Mutating a nanobody against a cyanophage baseplate protein

The target is a cyanophage baseplate Pam3 plug gp18 domain-containing protein: MQAINLNPVPNQSIAFNVDGAYWQVHLFQSLAFVCADVTRNGVALVTGVRCFVGQPLIPYSYLSEPNFGNFVFDNEVDWRNFGTSCNLFYLEKKETEQFELLRLNGGASTV

The starting binder is a nanobody: QVQLVESGGGLVQPGRSLRLSCAASGYTFDDLVIAWYRQAPGKQRELVASIFSDGSPYYADSVKGRFTISRDNGKNTVYLQMNSLKPEDTAVYYCNVFAYSYWGQGTQVTVSS

Here is the predicted structure of the unmutated complex.
């Protein structure tokens, strides 16, 4: 998995290349939640999704597409802690599948 | 449900080593992404290292080159070998599933002369 560099600010847009794709991520505070917009190679995948620890940013239905991964926060989501205790990771397809098995088996109907 | 129990903490002098253990029970350990987190007094809990089911590791920059994460699937155990310990490594260390929200009691590591 690969850490994505974030700044401890309530609104940021970042662009980077990972896994052979050009990604754009917009993270912004909306009331009590950090929300995300995610674009891959110019195609918007999600808009305004709420960010929670351990919840992949891109819904499962998008993981059935080509060999791309997903994004996961490693800790409680708080923009003040970005780059220190709260980090965004890109998980490759294989890593995302391992991570998602836990969600399906341990909390399929709850989280 | 998986249960994870940390052990191996203690008081050590700077430059010394400790080995932490994370014992798992109740769940298929081999499929889990296991991580070590730490929380220093007055700070937020932070990721230290993680290990995927294939043994692929990740390390935070603050510990890279000093700490080694490993897993023994035959014993359902993950280890954190901590070398060249510094006072800033003083924290409660937690073993958990990567990015999971529920925490055990942890094991205290204190690095002091």
């Amino acid at each position: 998995m690969q850490a994505i560099n974030l700044n401890p600010v309530p609104n940021q847009s970042i662009a980077f290349n990972v896994d052979g794709a050009y990604w754009q991520v917009h993270l912004f505070q909306s009331l009590a939640f950090v929300c995300a917009d995610v674009t891959r190679n110019g195609v918007a995948l999600v808009t305004g999704v709420r960010c929670f620890v351990g919840q992949p940013l891109i819904p499962y239905s998008y993981l059935s597409e080509p060999n791309f991964g997903n994004f996961v926060f490693d800790n409680e989501v708080d923009w003040r802690n970005f780059g220190t205790s709260c980090n965004l990771f890109y998980l490759e397809k294989k890593e995302t599948e391992q991570f998602e098995l836990l969600r399906l088996n341990g909390g399929a109907s709850t989280v | 449900q998986v249960q994870l129990v940390e052990s191996g903490g203690g008081l050590v002098q700077p430059g010394r080593s400790l080995r932490l253990s994370c014992a798992a029970s109740g769940y298929t350990f081999d499929d889990l992404v296991i991580a070590w987190y730490r929380q220093a007094p007055g700070k937020q809990r932070e990721l230290v290292a993680s290990i995927f089911s294939d043994g692929s590791p990740y390390y935070a920059d603050s510990v890279k080159g000093r700490f080694t994460i490993s897993r023994d699937n035959g014993k359902n155990t993950v280890y954190l070998q901590m070398n060249s310990l510094k006072p800033e490594d003083t924290a409660v260390y937690y073993c958990n599933v990567f990015a999971y929200s529920y925490w055990g009691q942890g094991t205290q590591v204190t690095v002091s002369s």

Numbering is sequential along each chain, with no antibody scheme. Nothing is measured in the lab: the structures are computed, and each effect is called from the predicted interface.

The site includes a target helix bearing K94, E95, Q98, F99 and L102, strand residues F89 and L91, and loop residues M1, D74 and N75. Binder CDR1 lies on the helix, CDR2 spans the helix, M1 and the strand, and CDR3 reaches D74. The binder framework also participates. Each design mutates the best so far, called the reference.

Design 1. L32D/S50I/S53N/F98V is predicted to bind far worse than the starting reference. No reliable pose emerges. Binder L32 (CDR1) had rested on target L102, S53 (CDR2) hydrogen-bonded to target Q98, and F98 (CDR3) covered target M1, D74 and F99. Charging one hydrophobic contact and shrinking another could both hurt, but no mutation is isolated.

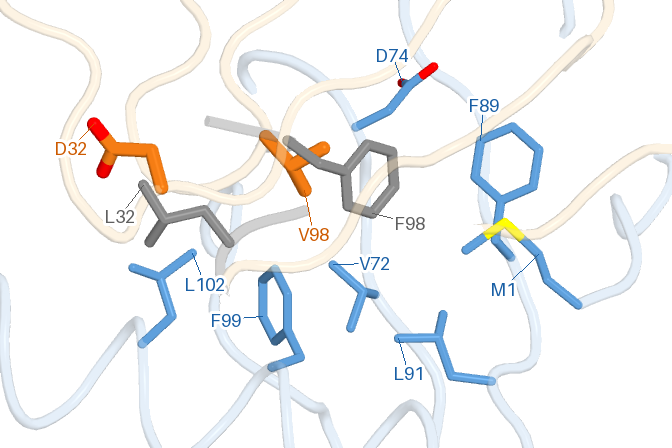
F98V and L32D near target M1, F89, F99 and L102, with old side chains gray, new ones orange and target residues blue. These views use one predicted model apiece and draw its polar contacts as dashes; the text counts only contacts that most of the models share.

Design 2. With S50E, the complex is expected to be much less stable. This CDR2 serine only grazes target M1, yet glutamate leaves the model unable to place the binder confidently. A longer, charged side chain probably fits poorly beside methionine.

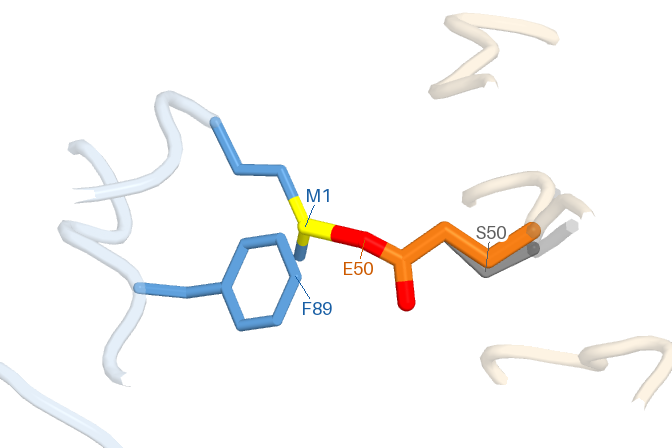
S50E with target M1 and F89.

Design 3. F52T gives a much tighter predicted binder and becomes the reference. The CDR2 phenylalanine lay against target M1, L91, E95 and Q98; threonine keeps only M1 and E95. The pose shifts: binder S53 loses its hydrogen bonds to target Q98, while binder V33, S50 and Y58 gain packing on target E95, M1 and A3, respectively. Perhaps the ring kept its neighbours from settling.

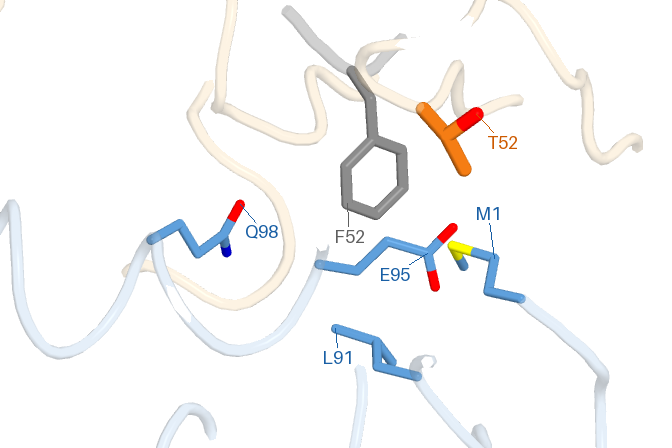
F52T with target M1, L91, E95 and Q98.

Design 4. D31V/Y58L/A99T/Y100F sharply weakens predicted binding. There is no dependable pose. In the reference, binder Y58 (CDR2) contacts target A3 and F89, while in CDR3, A99 meets target D74 and Y100 hydrogen-bonds to the target A108 backbone. Losing the ring at 58 or crowding 99 are possible causes.

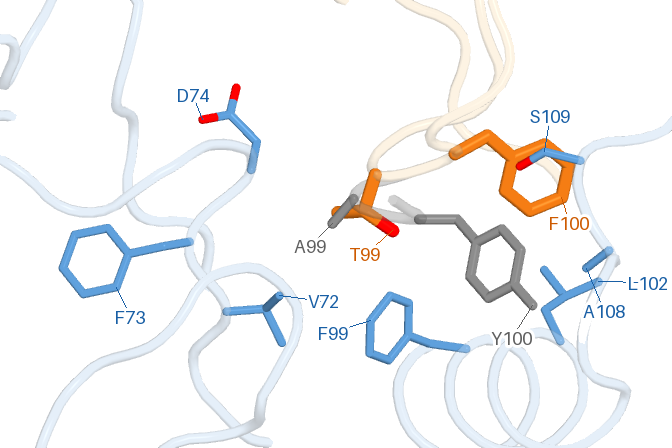
A99T and Y100F near target D74, F99 and A108.

Design 5. The D31S/T52H/Y58F/Y100W variant is expected to lose much of its affinity. Its placement is uncertain. Histidine returns a ring to binder position 52, beside target M1 and E95, and tryptophan adds bulk by target G107 and A108. Either might crowd the interface.

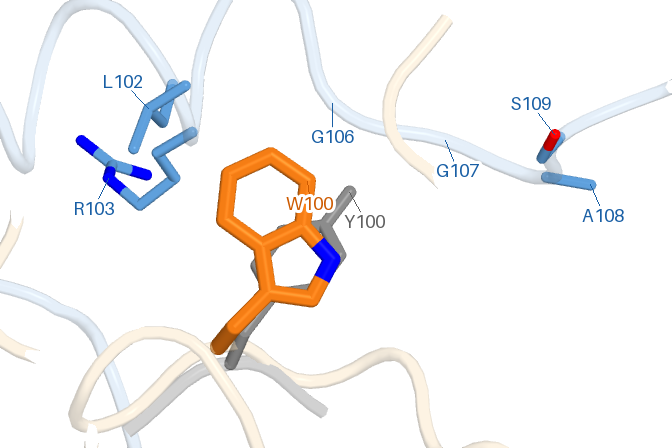
Y100W near target G106, G107 and A108.

Design 6. Against the reference, A99G computes as far worse. Glycine removes the binder methyl group beside target D74, and no convincing pose remains. In this background, the lost packing or added CDR3 flexibility may be too costly.

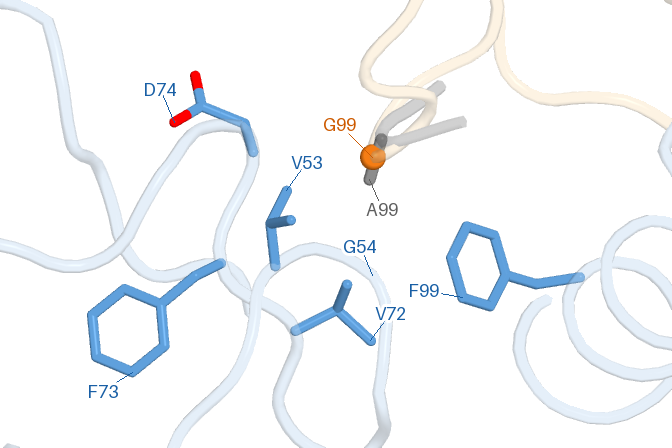
A99G near target V72, F73 and D74.

Design 7. D54W is predicted to bind far worse. The CDR2 aspartate forms a salt bridge with target K94; tryptophan instead leans on target E95. Binder V33, S50 and F98 lose packing on target E95, M1 and L91, respectively, suggesting that the bulky indole unsettles its neighbours.

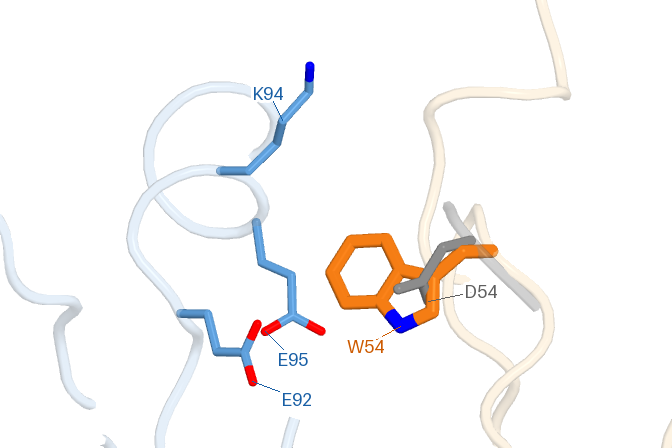
D54W with target E92, K94 and E95.

Design 8. If the binder acquires Y27R/L32F/D54I/A99V, the modelled complex is much less stable. No pose can be trusted. The mutations replace the CDR1 tyrosine lying on target N105, remove the salt bridge to target K94 and put a branched side chain by target D74. Their effects cannot be separated.

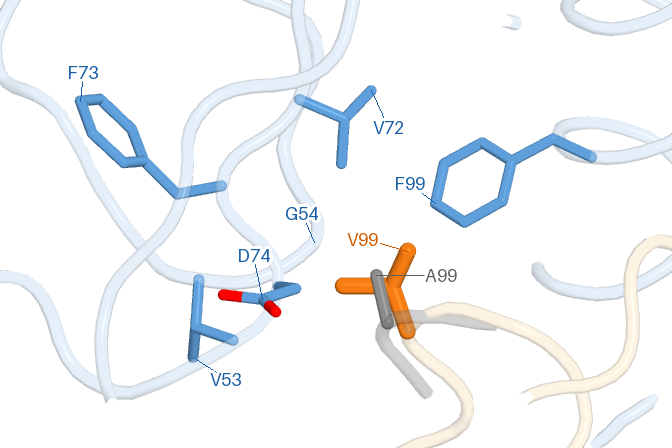
A99V near target V53, D74 and F99.

Design 9. L32M/T52I/V97I/S101D makes a far looser predicted binder. The model finds no firm placement. Of the four binder residues, only T52 had substantial contacts, with target M1 and E95. Its replacement is one suspect, although lightly engaged positions can matter too.

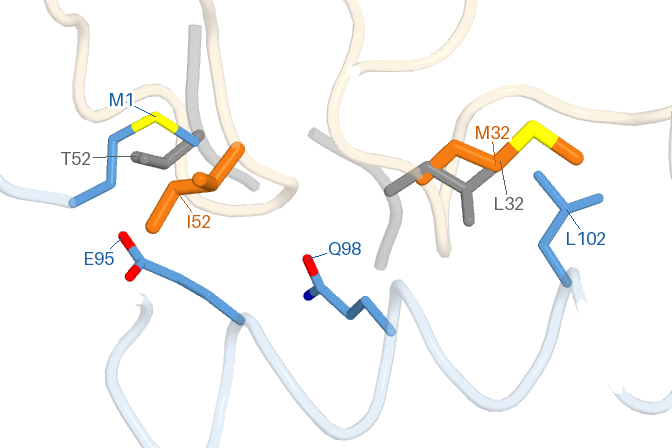
T52I and L32M with target M1, E95, Q98 and L102.

Design 10. D31Q/V33S/S50Y/Y58L greatly weakens modelled binding. The pose is unresolved. Binder V33 (CDR1), S50 and Y58 had packed against target E95, M1 and A3/F89, respectively. Trimming two of those side chains while enlarging the third plausibly spoils the fit.

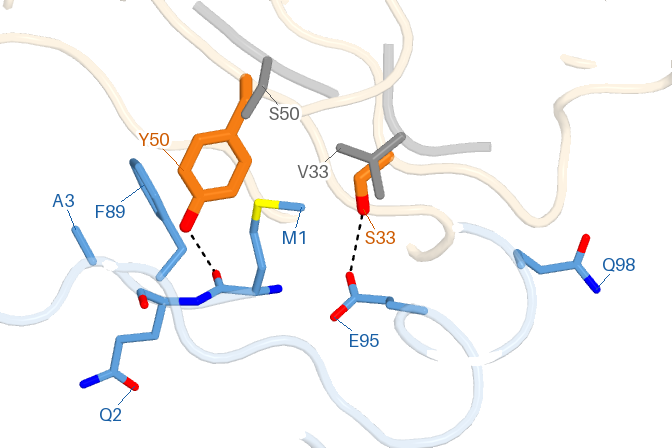
S50Y and V33S near target M1, F89, E95 and Q98.

Design 11. The V33F/A99G/Y100F/Y102R variant gains predicted affinity and becomes the reference. The pose shifts, and binder F33 reaches target M1, Q98 and F99, a largely hydrophobic patch suited to a ring. Binder G99 makes a backbone-to-backbone hydrogen bond with target D74. Binder F100 still covers target G107 and A108 without tyrosine's hydrogen bond, and R102 finds no lasting partner. In the framework, Y37 now bonds to the target D74 side chain and R45 to the target S85 backbone. A99G was costly alone, so its effect evidently depends on context; the gain belongs to the combination.

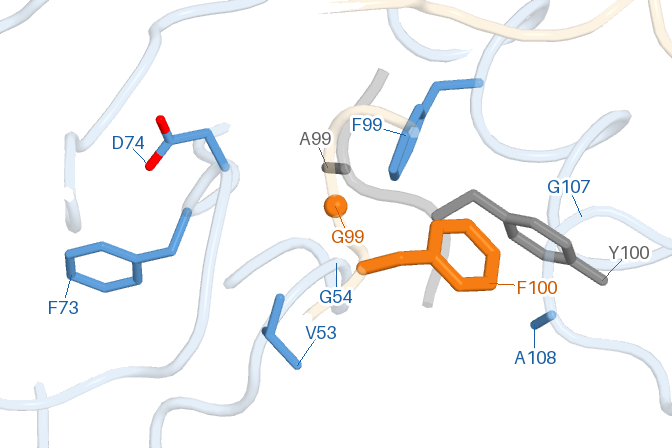
Y100F and A99G near target D74, F99, G107 and A108.

Design 12. Compared with the new reference, Y58R is predicted to be far worse. The binder tyrosine lies across target M1, A3 and F89, whereas arginine merely brushes the last two. Framework packing on target T84 and N87 also goes. This nonpolar patch seems to prefer a ring to a flexible cation.

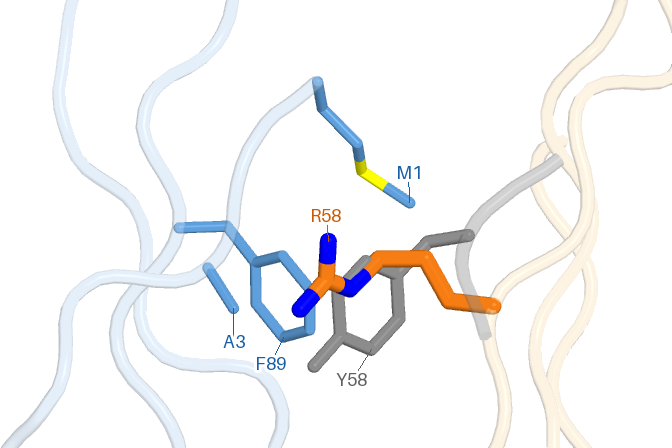
Y58R with target M1, A3 and F89.

Design 13. With D54L, the complex is expected to be more stable, and this becomes the reference. Leucine trades the salt bridge to target K94 and a hydrogen bond to target Q98 for packing against both, presumably along their aliphatic stems. Binder Y27 also gains target L102, G106 and T110, though binder F100 leaves target A108. The salt bridge is dispensable here, so tryptophan's earlier trouble may have been size.

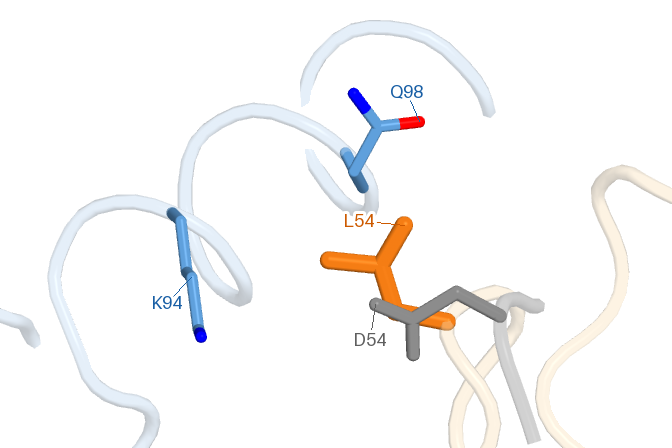
D54L with target K94 and Q98.

Design 14. T52I yields a much looser predicted binder. Isoleucine touches target M1 and E95 just as threonine does, and binder S53 even gains a hydrogen bond to target Q98. Farther away, binder V2 loses target V111, and Y27 loses target L102 and T110. The local contacts do not explain the drop; extra bulk may tilt the binder.

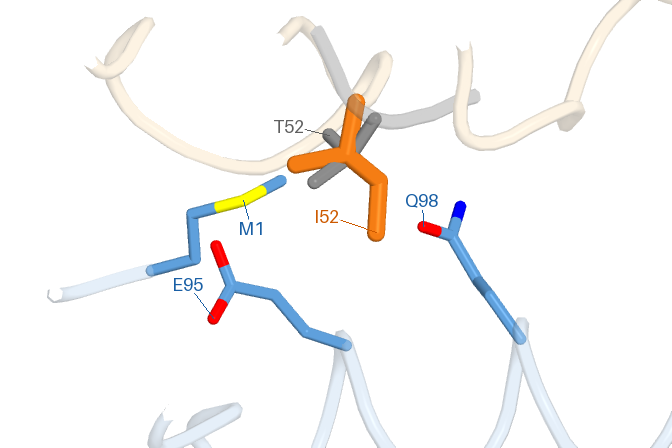
T52I with target M1, E95 and Q98.

Design 15. D31W/Y58L/F98R/G99N severely weakens predicted binding. No credible pose is found. Binder F98 had nestled among target M1, V72, D74, F89, L91 and F99, mostly hydrophobic company for an arginine. But the Y58 ring and the glycine bonded to target D74 also go, so the cause stays open.

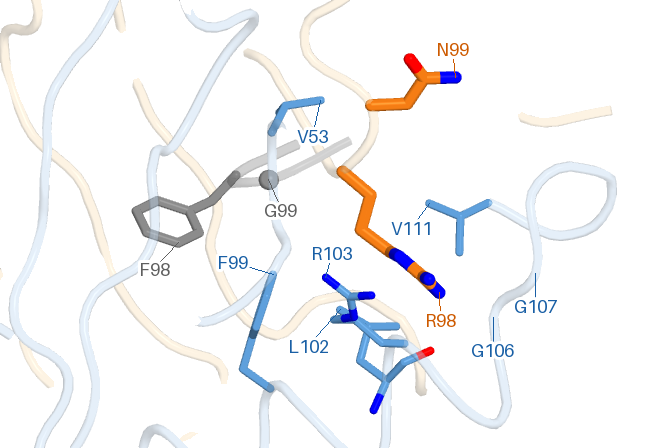
F98R and G99N laid onto the reference pose, near target V53, F99, L102 and R103.

Design 16. The G26H/S53N/L54Q/N96S variant is expected to keep about the same affinity, and the reference stands. Binder N53 and Q54 both pack on target Q98, while H26, like glycine, skims target T110. Packing on target K94, the hydrogen bond from binder N96 to target N75 and several binder Y27 contacts disappear. These losses are either cheap or offset.

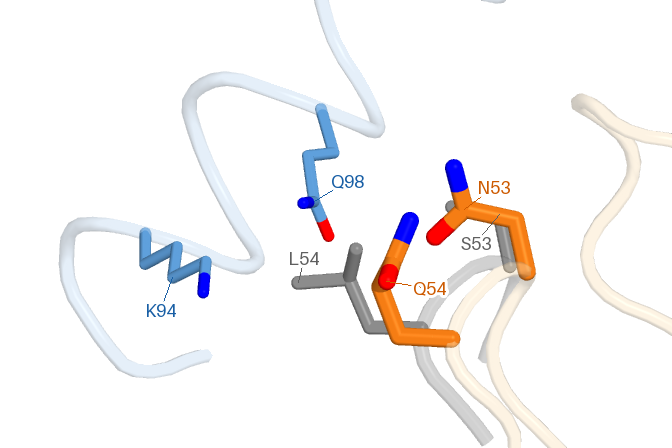
L54Q and S53N with target K94 and Q98.

Design 17. R102I computes as equivalent to the reference and is not kept. By now the CDR3 arginine lies against target V111 and hydrogen-bonds to its backbone, while isoleucine makes no persistent contact. That contact with the target's last residue apparently adds little.

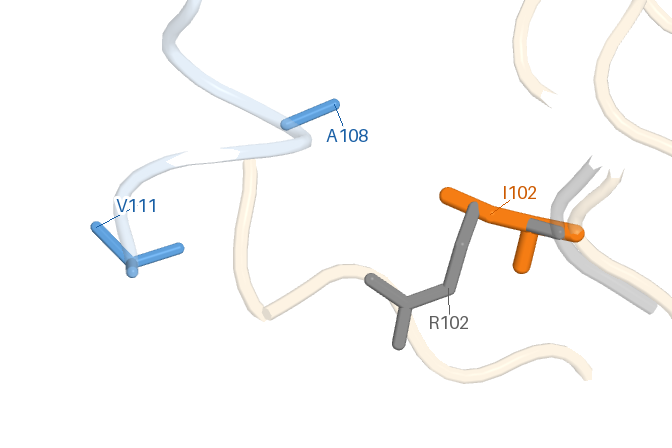
R102I with target A108 and V111.

The best binder overall is design 13, carrying V33F/F52T/D54L/A99G/Y100F/Y102R, with a confidently modelled interface and far better predicted binding than the start: QVQLVESGGGLVQPGRSLRLSCAASGYTFDDLFIAWYRQAPGKQRELVASITSLGSPYYADSVKGRFTISRDNGKNTVYLQMNSLKPEDTAVYYCNVFGFSRWGQGTQVTVSS

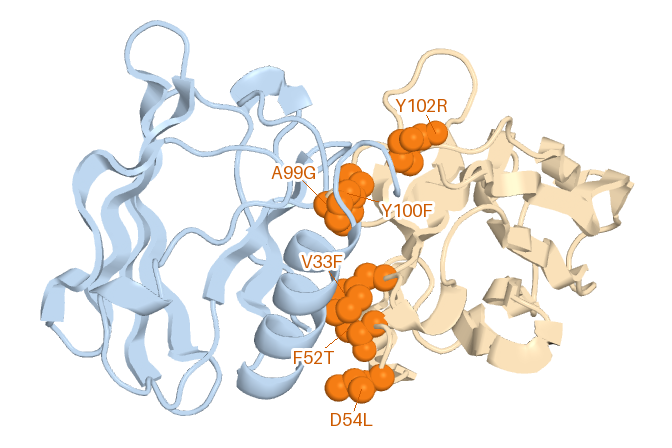
The final complex, target pale blue and binder pale orange, with side chains that differ from the start as orange spheres.

For this target, the predictions favor aromatic side chains on its hydrophobic surface: binder F98 among target M1, V72, F89, L91 and F99, binder Y58 over target M1, A3 and F89, and binder F33 by target L91, Q98 and F99. Only Y58 among these is tested alone. In CDR2 they favor serine at 50, threonine at 52 and a medium-sized leucine at 54, against target K94 and Q98. Binder G99 bonds to the target D74 backbone, but is favored only with its accompanying mutations. Framework Y37, R45 and L47 add hydrogen bonds around target D74, T84 and S85, while binder position 102 looks permissive. The predictions argue against glutamate at binder position 50, larger side chains at 52, tryptophan at 54 and arginine at 58.